Nanobody variants against a bacterial RelE/ParE family toxin

The surface covered by the nanobody comprised a strand near the target's N terminus and two helical stretches, where hydrophobic side chains lay among charged ones. The target was a RelE/ParE family toxin from a bacterial type II toxin-antitoxin system.

Target sequence: MYKLVVTELAHQDLDSIISYIAIQLANPTAASDFLYEVDKCYSYLKSNPEMYSKCNYSRLEKEDYHKAVIKNYILVYKVDESNKTVIVLRFFYGAREYAKLL

Starting nanobody: QVQLVESGGGMVQPGGSLRLSCAASGFIFLVFYMSWVRRAPGKGPEWVSTISPFRGDKSYADSVKGRFTISRDNAKNTLYLQMNSLKPEDTALYYCARDMSDGDLDYIDHWGQGTQVTVSS

Co-folded model of the target and the binder:
């Protein structure tokens, strides 16, 4: 079992996404469904952090970045094997946003 | 501003029960792991229990398993700890904590002021 850490930036990303879906799209059911899938993804990451694909952007100096697709969003994480820790770094809408930042 | 306000502490006899509450405000409660941590007199902090953001998966320290139940009400932004079969060694100041991890004291970024629980005959 890996320890899971969710960064401050990842929490801010989630806050923005939930507010957008529930409030701007007026769809609290979709926001709840999304959070359920996020929490489920956290459980998978703790059990098997190599479950999802690595990111392929070599210019970022971090070849150990991974991504998980949740609905129309990308969860970006890294694995610190020495501490048995999965670090959830960011949530992005679609592939374009994370490619720009990674 | 992030605020965590605990309540429900008090004095009870061994074998008694208490229910702690924690009112959270100033952040999106439902996306965080939340923890209870206690500090017994003259001791450092001890992790007690953690609950996952939405699905409510729960974990407990061995010393409280089967006696304590963590829960959350995401609609009311409230964290709970039901404490049953209380023992003198449960005497401590109990803190509500916002946890950046799934039950790690080093990753708690906000603490409440605590609520005192005293178990004595």
């Amino acid at each position: 079992m890996y320890k899971l850490v969710v960064t401050e930036l990842a929490h801010q990303d989630l806050d923005s996404i939930i507010s957008y879906i529930a409030i701007q799209l007026a769809n609290p059911t979709a926001a709840s469904d999304f959070l359920y899938e996020v929490d489920k993804c956290y459980s998978y990451l703790k059990s098997n952090p190599e479950m999802y694909s690595k990111c392929n952007y070599s210019r970022l100096e971090k070849e150990d970045y991974h991504k998980a697709v949740i609905k129309n969003y990308i969860l970006v994480y890294k694995v610190d094997e020495s501490n048995k820790t999965v670090i959830v770094l960011r949530f992005f809408y679609g592939a374009r946003e994370y490619a720009k930042l990674l | 501003q992030v605020q965590l306000v605990e309540s429900g502490g008090g004095m009870v006899q061994p074998g008694g029960s208490l229910r702690l509450s924690c009112a959270a405000s100033g952040f999106i409660f439902l996306v965080f792991y939340m923890s209870w941590v206690r500090r017994a007199p003259g001791k450092g902090p001890e992790w007690v229990s953690t609950i996952s953001p939405f699905r409510g998966d729960k974990s407990y320290a061995d010393s409280v398993k089967g006696r304590f139940t963590i829960s959350r009400d995401n609609a009311k932004n409230t964290l709970y700890l039901q404490m049953n079969s209380l023992k003198p060694e449960d005497t401590a100041l109990y803190y509500c904590a916002r946890d950046m991890s799934d039950g790690d004291l080093d990753y708690i970024d906000h603490w409440g002021q605590g609520t005192q629980v005293t178990v004595s005959s």

Residues are numbered sequentially along each chain, without an antibody scheme. All structures and shifts in binding were computed, and none was measured. Each variant was made from and compared with the incumbent, the best design up to that point, and its changes were carried forward only if it replaced that design.

1. M100L, in CDR3, was predicted to be very harmful. The binder's Met100 had formed a main-chain hydrogen bond with target Val6 and rested against Thr7, Glu8 and His11. The variant could not be placed reliably, but branched leucine may have fitted poorly where slender, flexible methionine had lain.

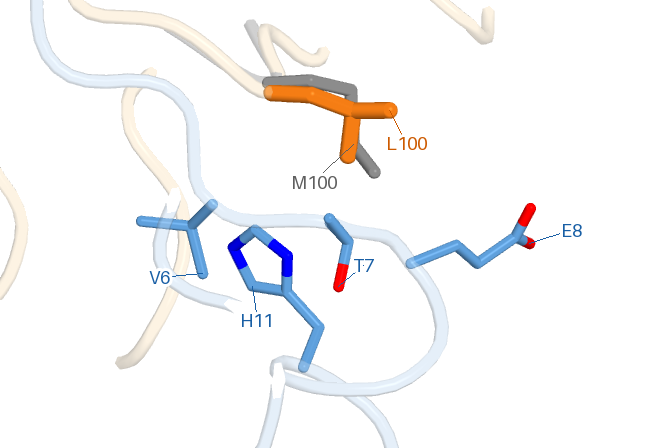
M100L near target Val6, Thr7, Glu8 and His11, with the old side chain gray, the new one orange and target residues blue. These views use one predicted model apiece and draw its polar contacts as dashes; some don't hold up in repeat predictions, and the text doesn't count them.

2. Together, F32Q in CDR1 and P53H and R55D in CDR2 were predicted to be severely harmful. Binder Phe32 had touched target His11, Pro53 had grazed Asp39 and Tyr42, and Arg55 had lain along Tyr36, Asp39 and Lys40. No dependable complex emerged, and repulsion between the new aspartate and target Asp39 was only one possible cause.

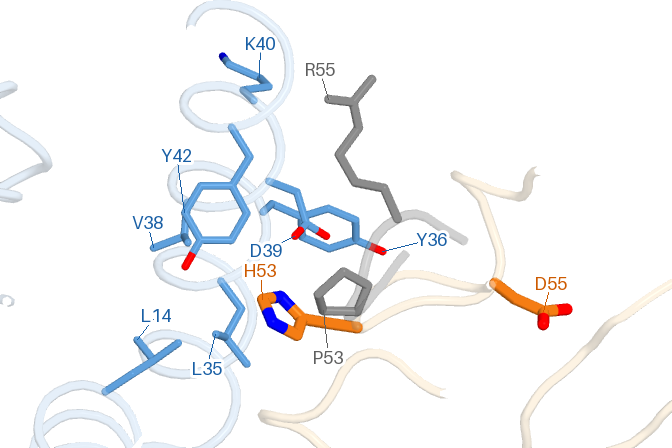
P53H and R55D near target Tyr36, Asp39, Lys40 and Tyr42.

3. The combination of F32Q, S52R and D102M was predicted to be harmful. Binder Ser52 had hydrogen-bonded to target Asp39, while Asp102 had bonded to the backbone of Leu4 and formed a salt bridge with Lys46. Methionine could not supply that charge, although the uncertain model left the blame unassigned.

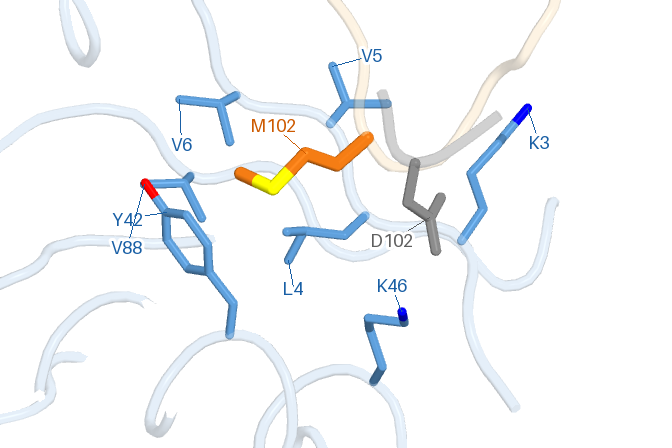
D102M, overlaid on the incumbent's pose, near target Leu4 and Lys46.

4. Y33R, G56Y and D57S were predicted to be harmful as a group. Binder Tyr33 had nestled against target Leu4 and Tyr42, whereas the other two positions had only brushed the surface. Arginine may have suited that hydrophobic patch poorly, but the variant's placement was unresolved.

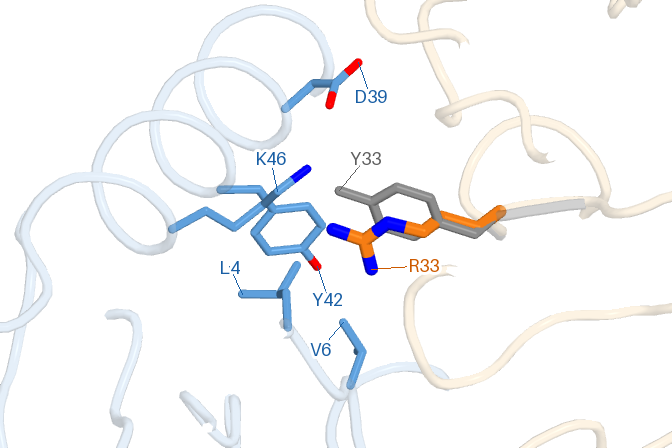
Y33R, overlaid on the incumbent's pose, near target Leu4 and Tyr42.

5. F32Y, in CDR1, was predicted to be very helpful, and the variant became the incumbent. Tyrosine leaned on target His11 as phenylalanine had, while binder Ser101 lost a hydrogen bond to the backbone of target Leu4. The change preserved the ring and added a hydroxyl, but the contacts did not explain the gain.

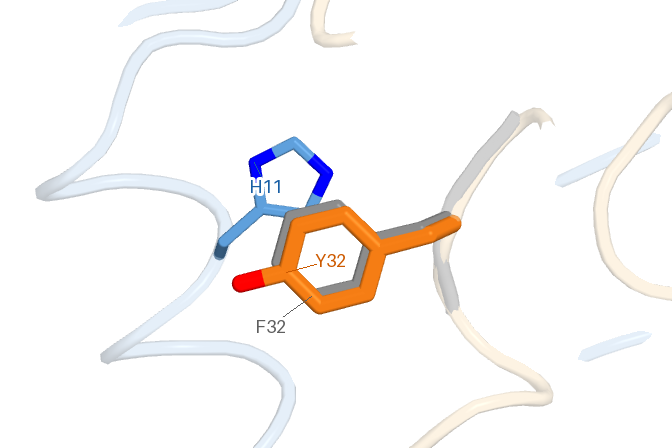
F32Y beside target His11.

6. Pairing Y32N with R55D was predicted to be very harmful. The binder gave up its ring against target His11 and exchanged a positive charge for a negative one near target Asp39. Either could have mattered, and no trustworthy structure was available to distinguish them.

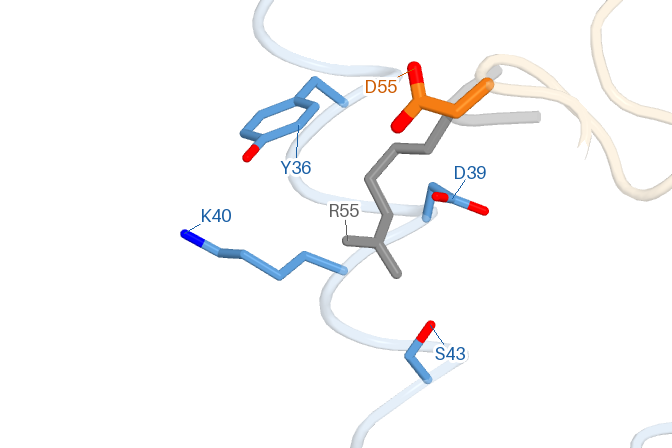
R55D near target Tyr36, Asp39, Lys40 and Ser43.

7. Three CDR3 changes, M100L, D102L and Y107L, were predicted to be strongly harmful. The original residues had lined the target's strand, with binder Tyr107 against Lys3 and Val5. The new arrangement was uncertain, but leucine could not preserve the salt bridge to target Lys46, and M100L had already fared badly alone.

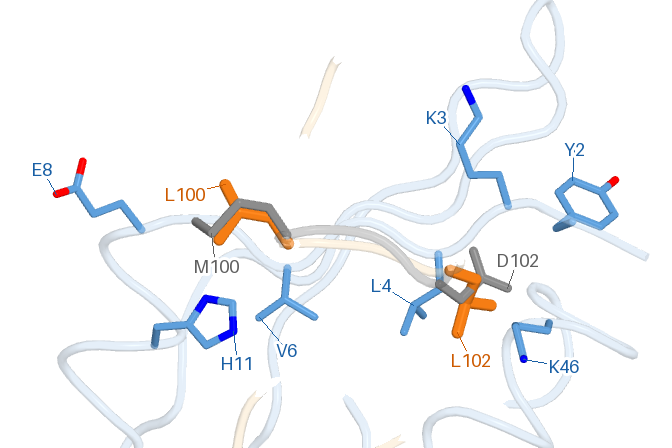
M100L and D102L, overlaid on the incumbent's pose, near target Leu4, Val6, His11 and Lys46.

8. For D57N, in CDR2, the predicted effect was very harmful. In the incumbent, binder Asp57 had hydrogen-bonded to target Ser43, which asparagine scarcely reached. The backbones of binder Phe54 and Arg55 also lost their bonds to target Asp39, suggesting that a modest chemical change had unsettled the loop.

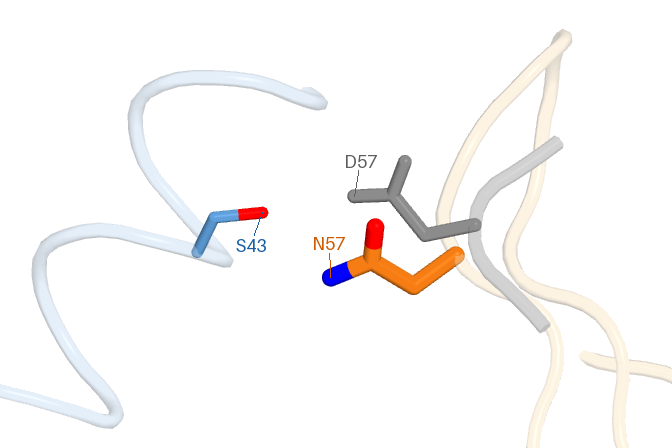
D57N beside target Ser43.

9. A variant carrying I28Y, M100W and D102Q was predicted to be very harmful to binding. Binder Ile28 had contacted target Asp15, and Met100 had fitted between the strand and His11. With no reliable complex to inspect, crowding by the larger rings and loss of the charge facing target Lys46 both remained plausible.

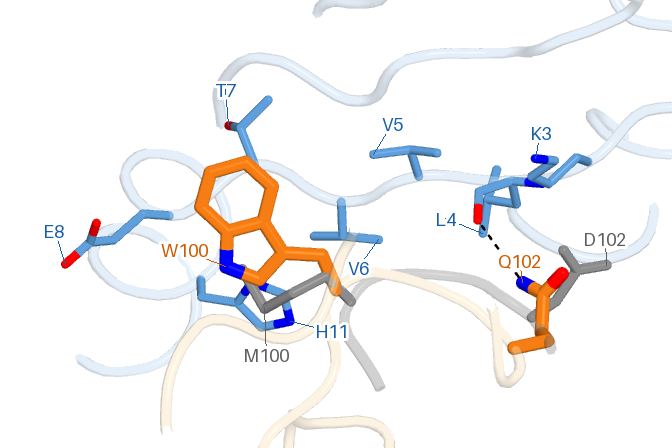
M100W and D102Q along target Lys3 to Glu8 and His11.

10. F54L with D102E was predicted to be severely harmful. Binder Phe54 had covered target Ser32, Leu35 and Tyr36. Glutamate retained the charge of binder Asp102 but may have been too long to engage both Leu4 and Lys46 on the target. The model was inconclusive, and neither change was tested alone.

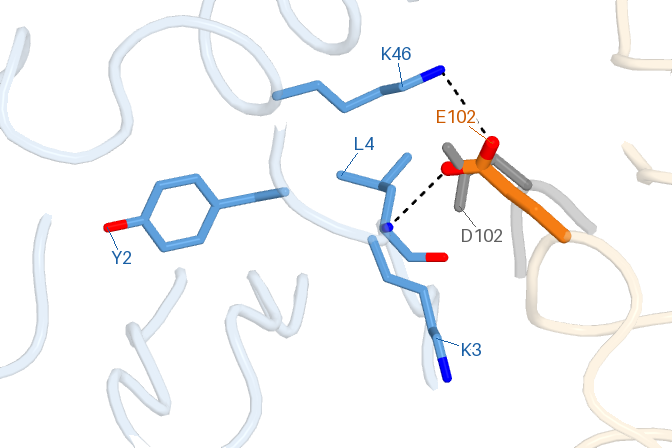
D102E near target Lys3, Leu4 and Lys46.

11. V31I, G56S and K58T were jointly predicted to be helpful, and all passed into the new incumbent. Binder Val31 had touched target Leu14, whereas the larger Ile31 also reached His11 and Asp15. Binder Ser56 added hydrogen bonds to target Asp39, although neighboring Arg55 lost its packing, and position 58 made no lasting contact in either form. Fuller coverage of the helix may have helped, but no single change could be credited.

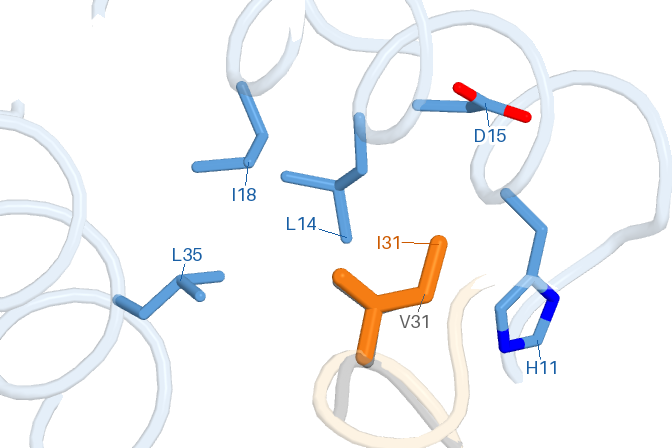
V31I near target His11, Leu14 and Asp15.

12. On its own, S52R in CDR2 was predicted to be very harmful. Serine's hydrogen bond to target Asp39 gave way to a salt bridge and bonds to the Asp39 backbone and Ser43. However, binder Tyr33 parted from target Tyr42, and binder Phe54 shifted from Ser32 and Tyr36 toward Val38 and Tyr42. The long arginine apparently gained its polar contacts by displacing nearby aromatic rings.

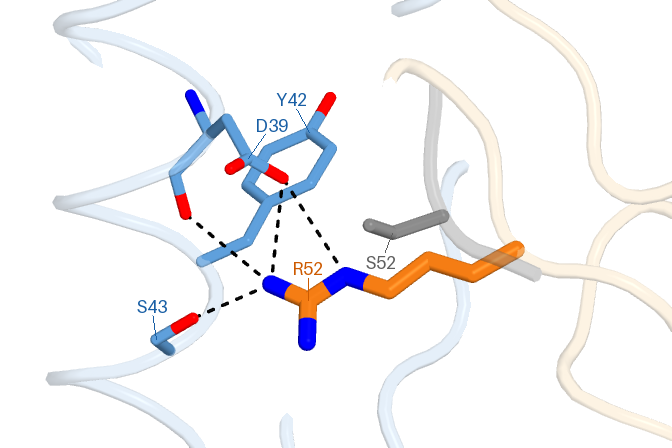
S52R near target Asp39, Tyr42 and Ser43.

13. I28L and S56G were predicted to be helpful together, giving a new incumbent. Binder Leu28 kept the contact with target Asp15 and extended to Ile18, a suitable hydrophobic partner. Restoring glycine removed serine's bonds to target Asp39, while binder Arg55 settled back against Tyr36, Asp39 and Lys40 and binder Asp57 lost a salt bridge to Lys46. The added packing may have outweighed the polar losses.

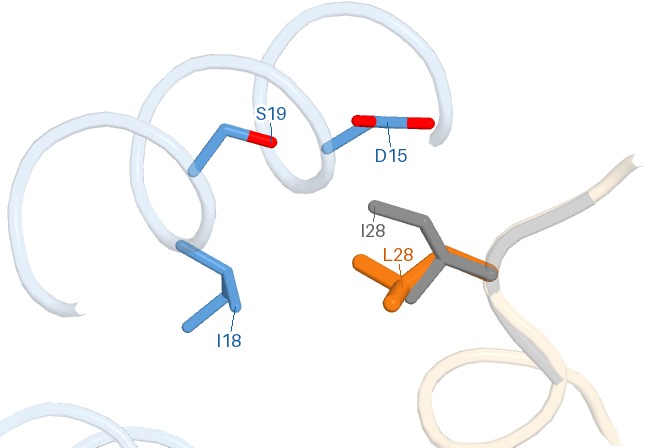
I28L near target Asp15, Ile18 and Ser19.

14. The prediction for L28E with D102N was a very harmful effect. Binder Glu28 lost touch with target Ile18 and brought a negative charge close to Asp15. Binder Asn102 kept the hydrogen bonds to target Leu4 but lost its packing and the Lys46 salt bridge. Poorer charge matching at either site could have been responsible.

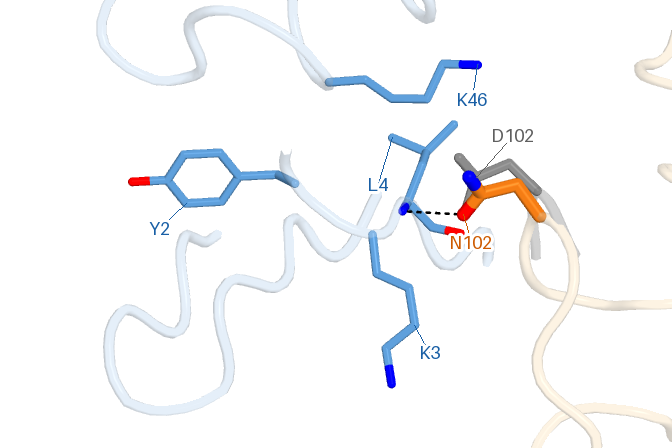
D102N near target Leu4 and Lys46.

15. F54T, in CDR2, was predicted to be harmless but essentially neutral, so the incumbent stayed. The ring's contacts with target Ser32, Leu35 and Tyr36 disappeared, while threonine kept the backbone bond to Asp39 and added one through its hydroxyl. Binder Ile31 also reached target Leu35, though binder Ser52 lost its bond to Asp39. Gains and losses seemed to balance.

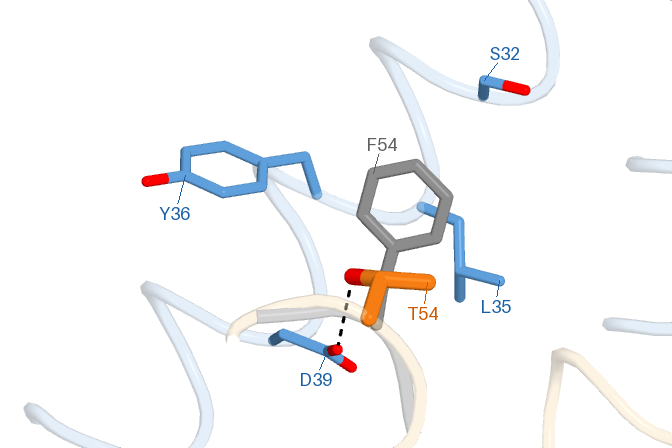
F54T near target Ser32, Leu35, Tyr36 and Asp39.

16. Combining I31V, F54R and D102R was predicted to be strongly harmful. The binder's side chain against target His11, Leu14 and Asp15 was shortened, its ring over Leu35 was removed, and the partner of Lys46 became positive. Repulsion was a reasonable suspicion, but the complex could not be modelled with confidence.

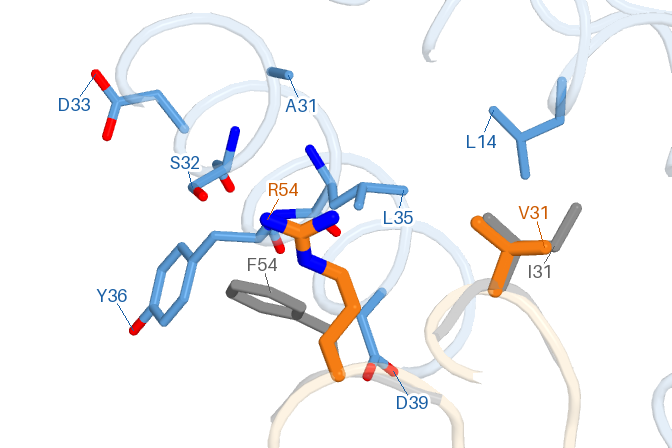
I31V and F54R, overlaid on the incumbent's pose, near target Leu14, Leu35 and Tyr36.

17. S52R accompanied by R55S was predicted to be harmful. Binder Arg52 again formed a salt bridge with target Asp39, and binder Tyr33 again left Tyr42. Binder Ser55 hydrogen-bonded to Asp39 but lacked arginine's broad contact with the helix. As in variant 12, new polar bonds seemed not to repay lost packing.

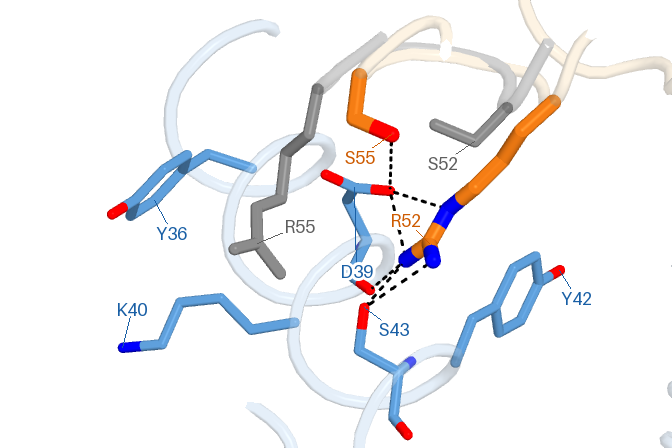
S52R and R55S near target Tyr36, Asp39, Tyr42 and Ser43.

The best design was variant 13, which differed from the start by I28L, V31I, F32Y and K58T. It was predicted to bind far better than the starting nanobody, and its interface was modelled with confidence.

Final nanobody: QVQLVESGGGMVQPGGSLRLSCAASGFLFLIYYMSWVRRAPGKGPEWVSTISPFRGDTSYADSVKGRFTISRDNAKNTLYLQMNSLKPEDTALYYCARDMSDGDLDYIDHWGQGTQVTVSS

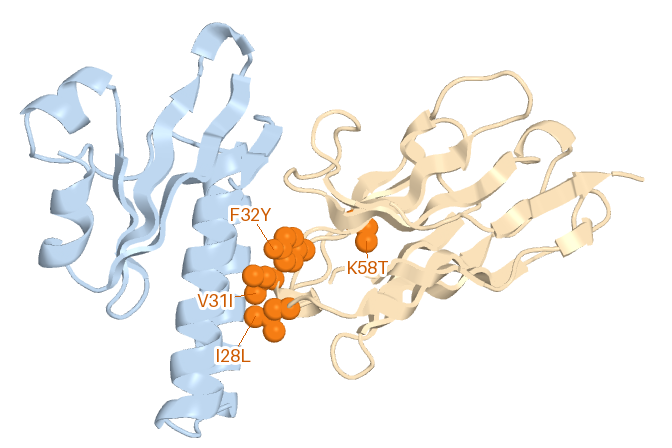
The final complex, with the target pale blue, the binder pale orange and side chains that differ from the start as orange spheres.

Along the target helix from His11 to Ile18, the predictions favored tyrosine at binder position 32, the clearest single gain, with aliphatic Leu28 and Ile31 supported only in combination with other changes. Along the strand, they favored a CDR3 that paired backbone with backbone, carrying flexible Met100 and a short, acidic Asp102 facing target Lys46. Every variant that replaced Asp102 fared worse, although each also carried other changes.

Around target Asp39 and Ser43, the predictions favored small Ser52 and Asp57 in the binder, and less conclusively long Arg55 and aromatic Tyr33, while position 54 accepted either phenylalanine or threonine. They disfavored arginine at 52, asparagine at 57 and leucine at 100 and, on the evidence of combined changes, acids at 28 or 55 and loss of the ring at 32. Overall, they favored preserving close packing over adding polar bonds that disturbed it.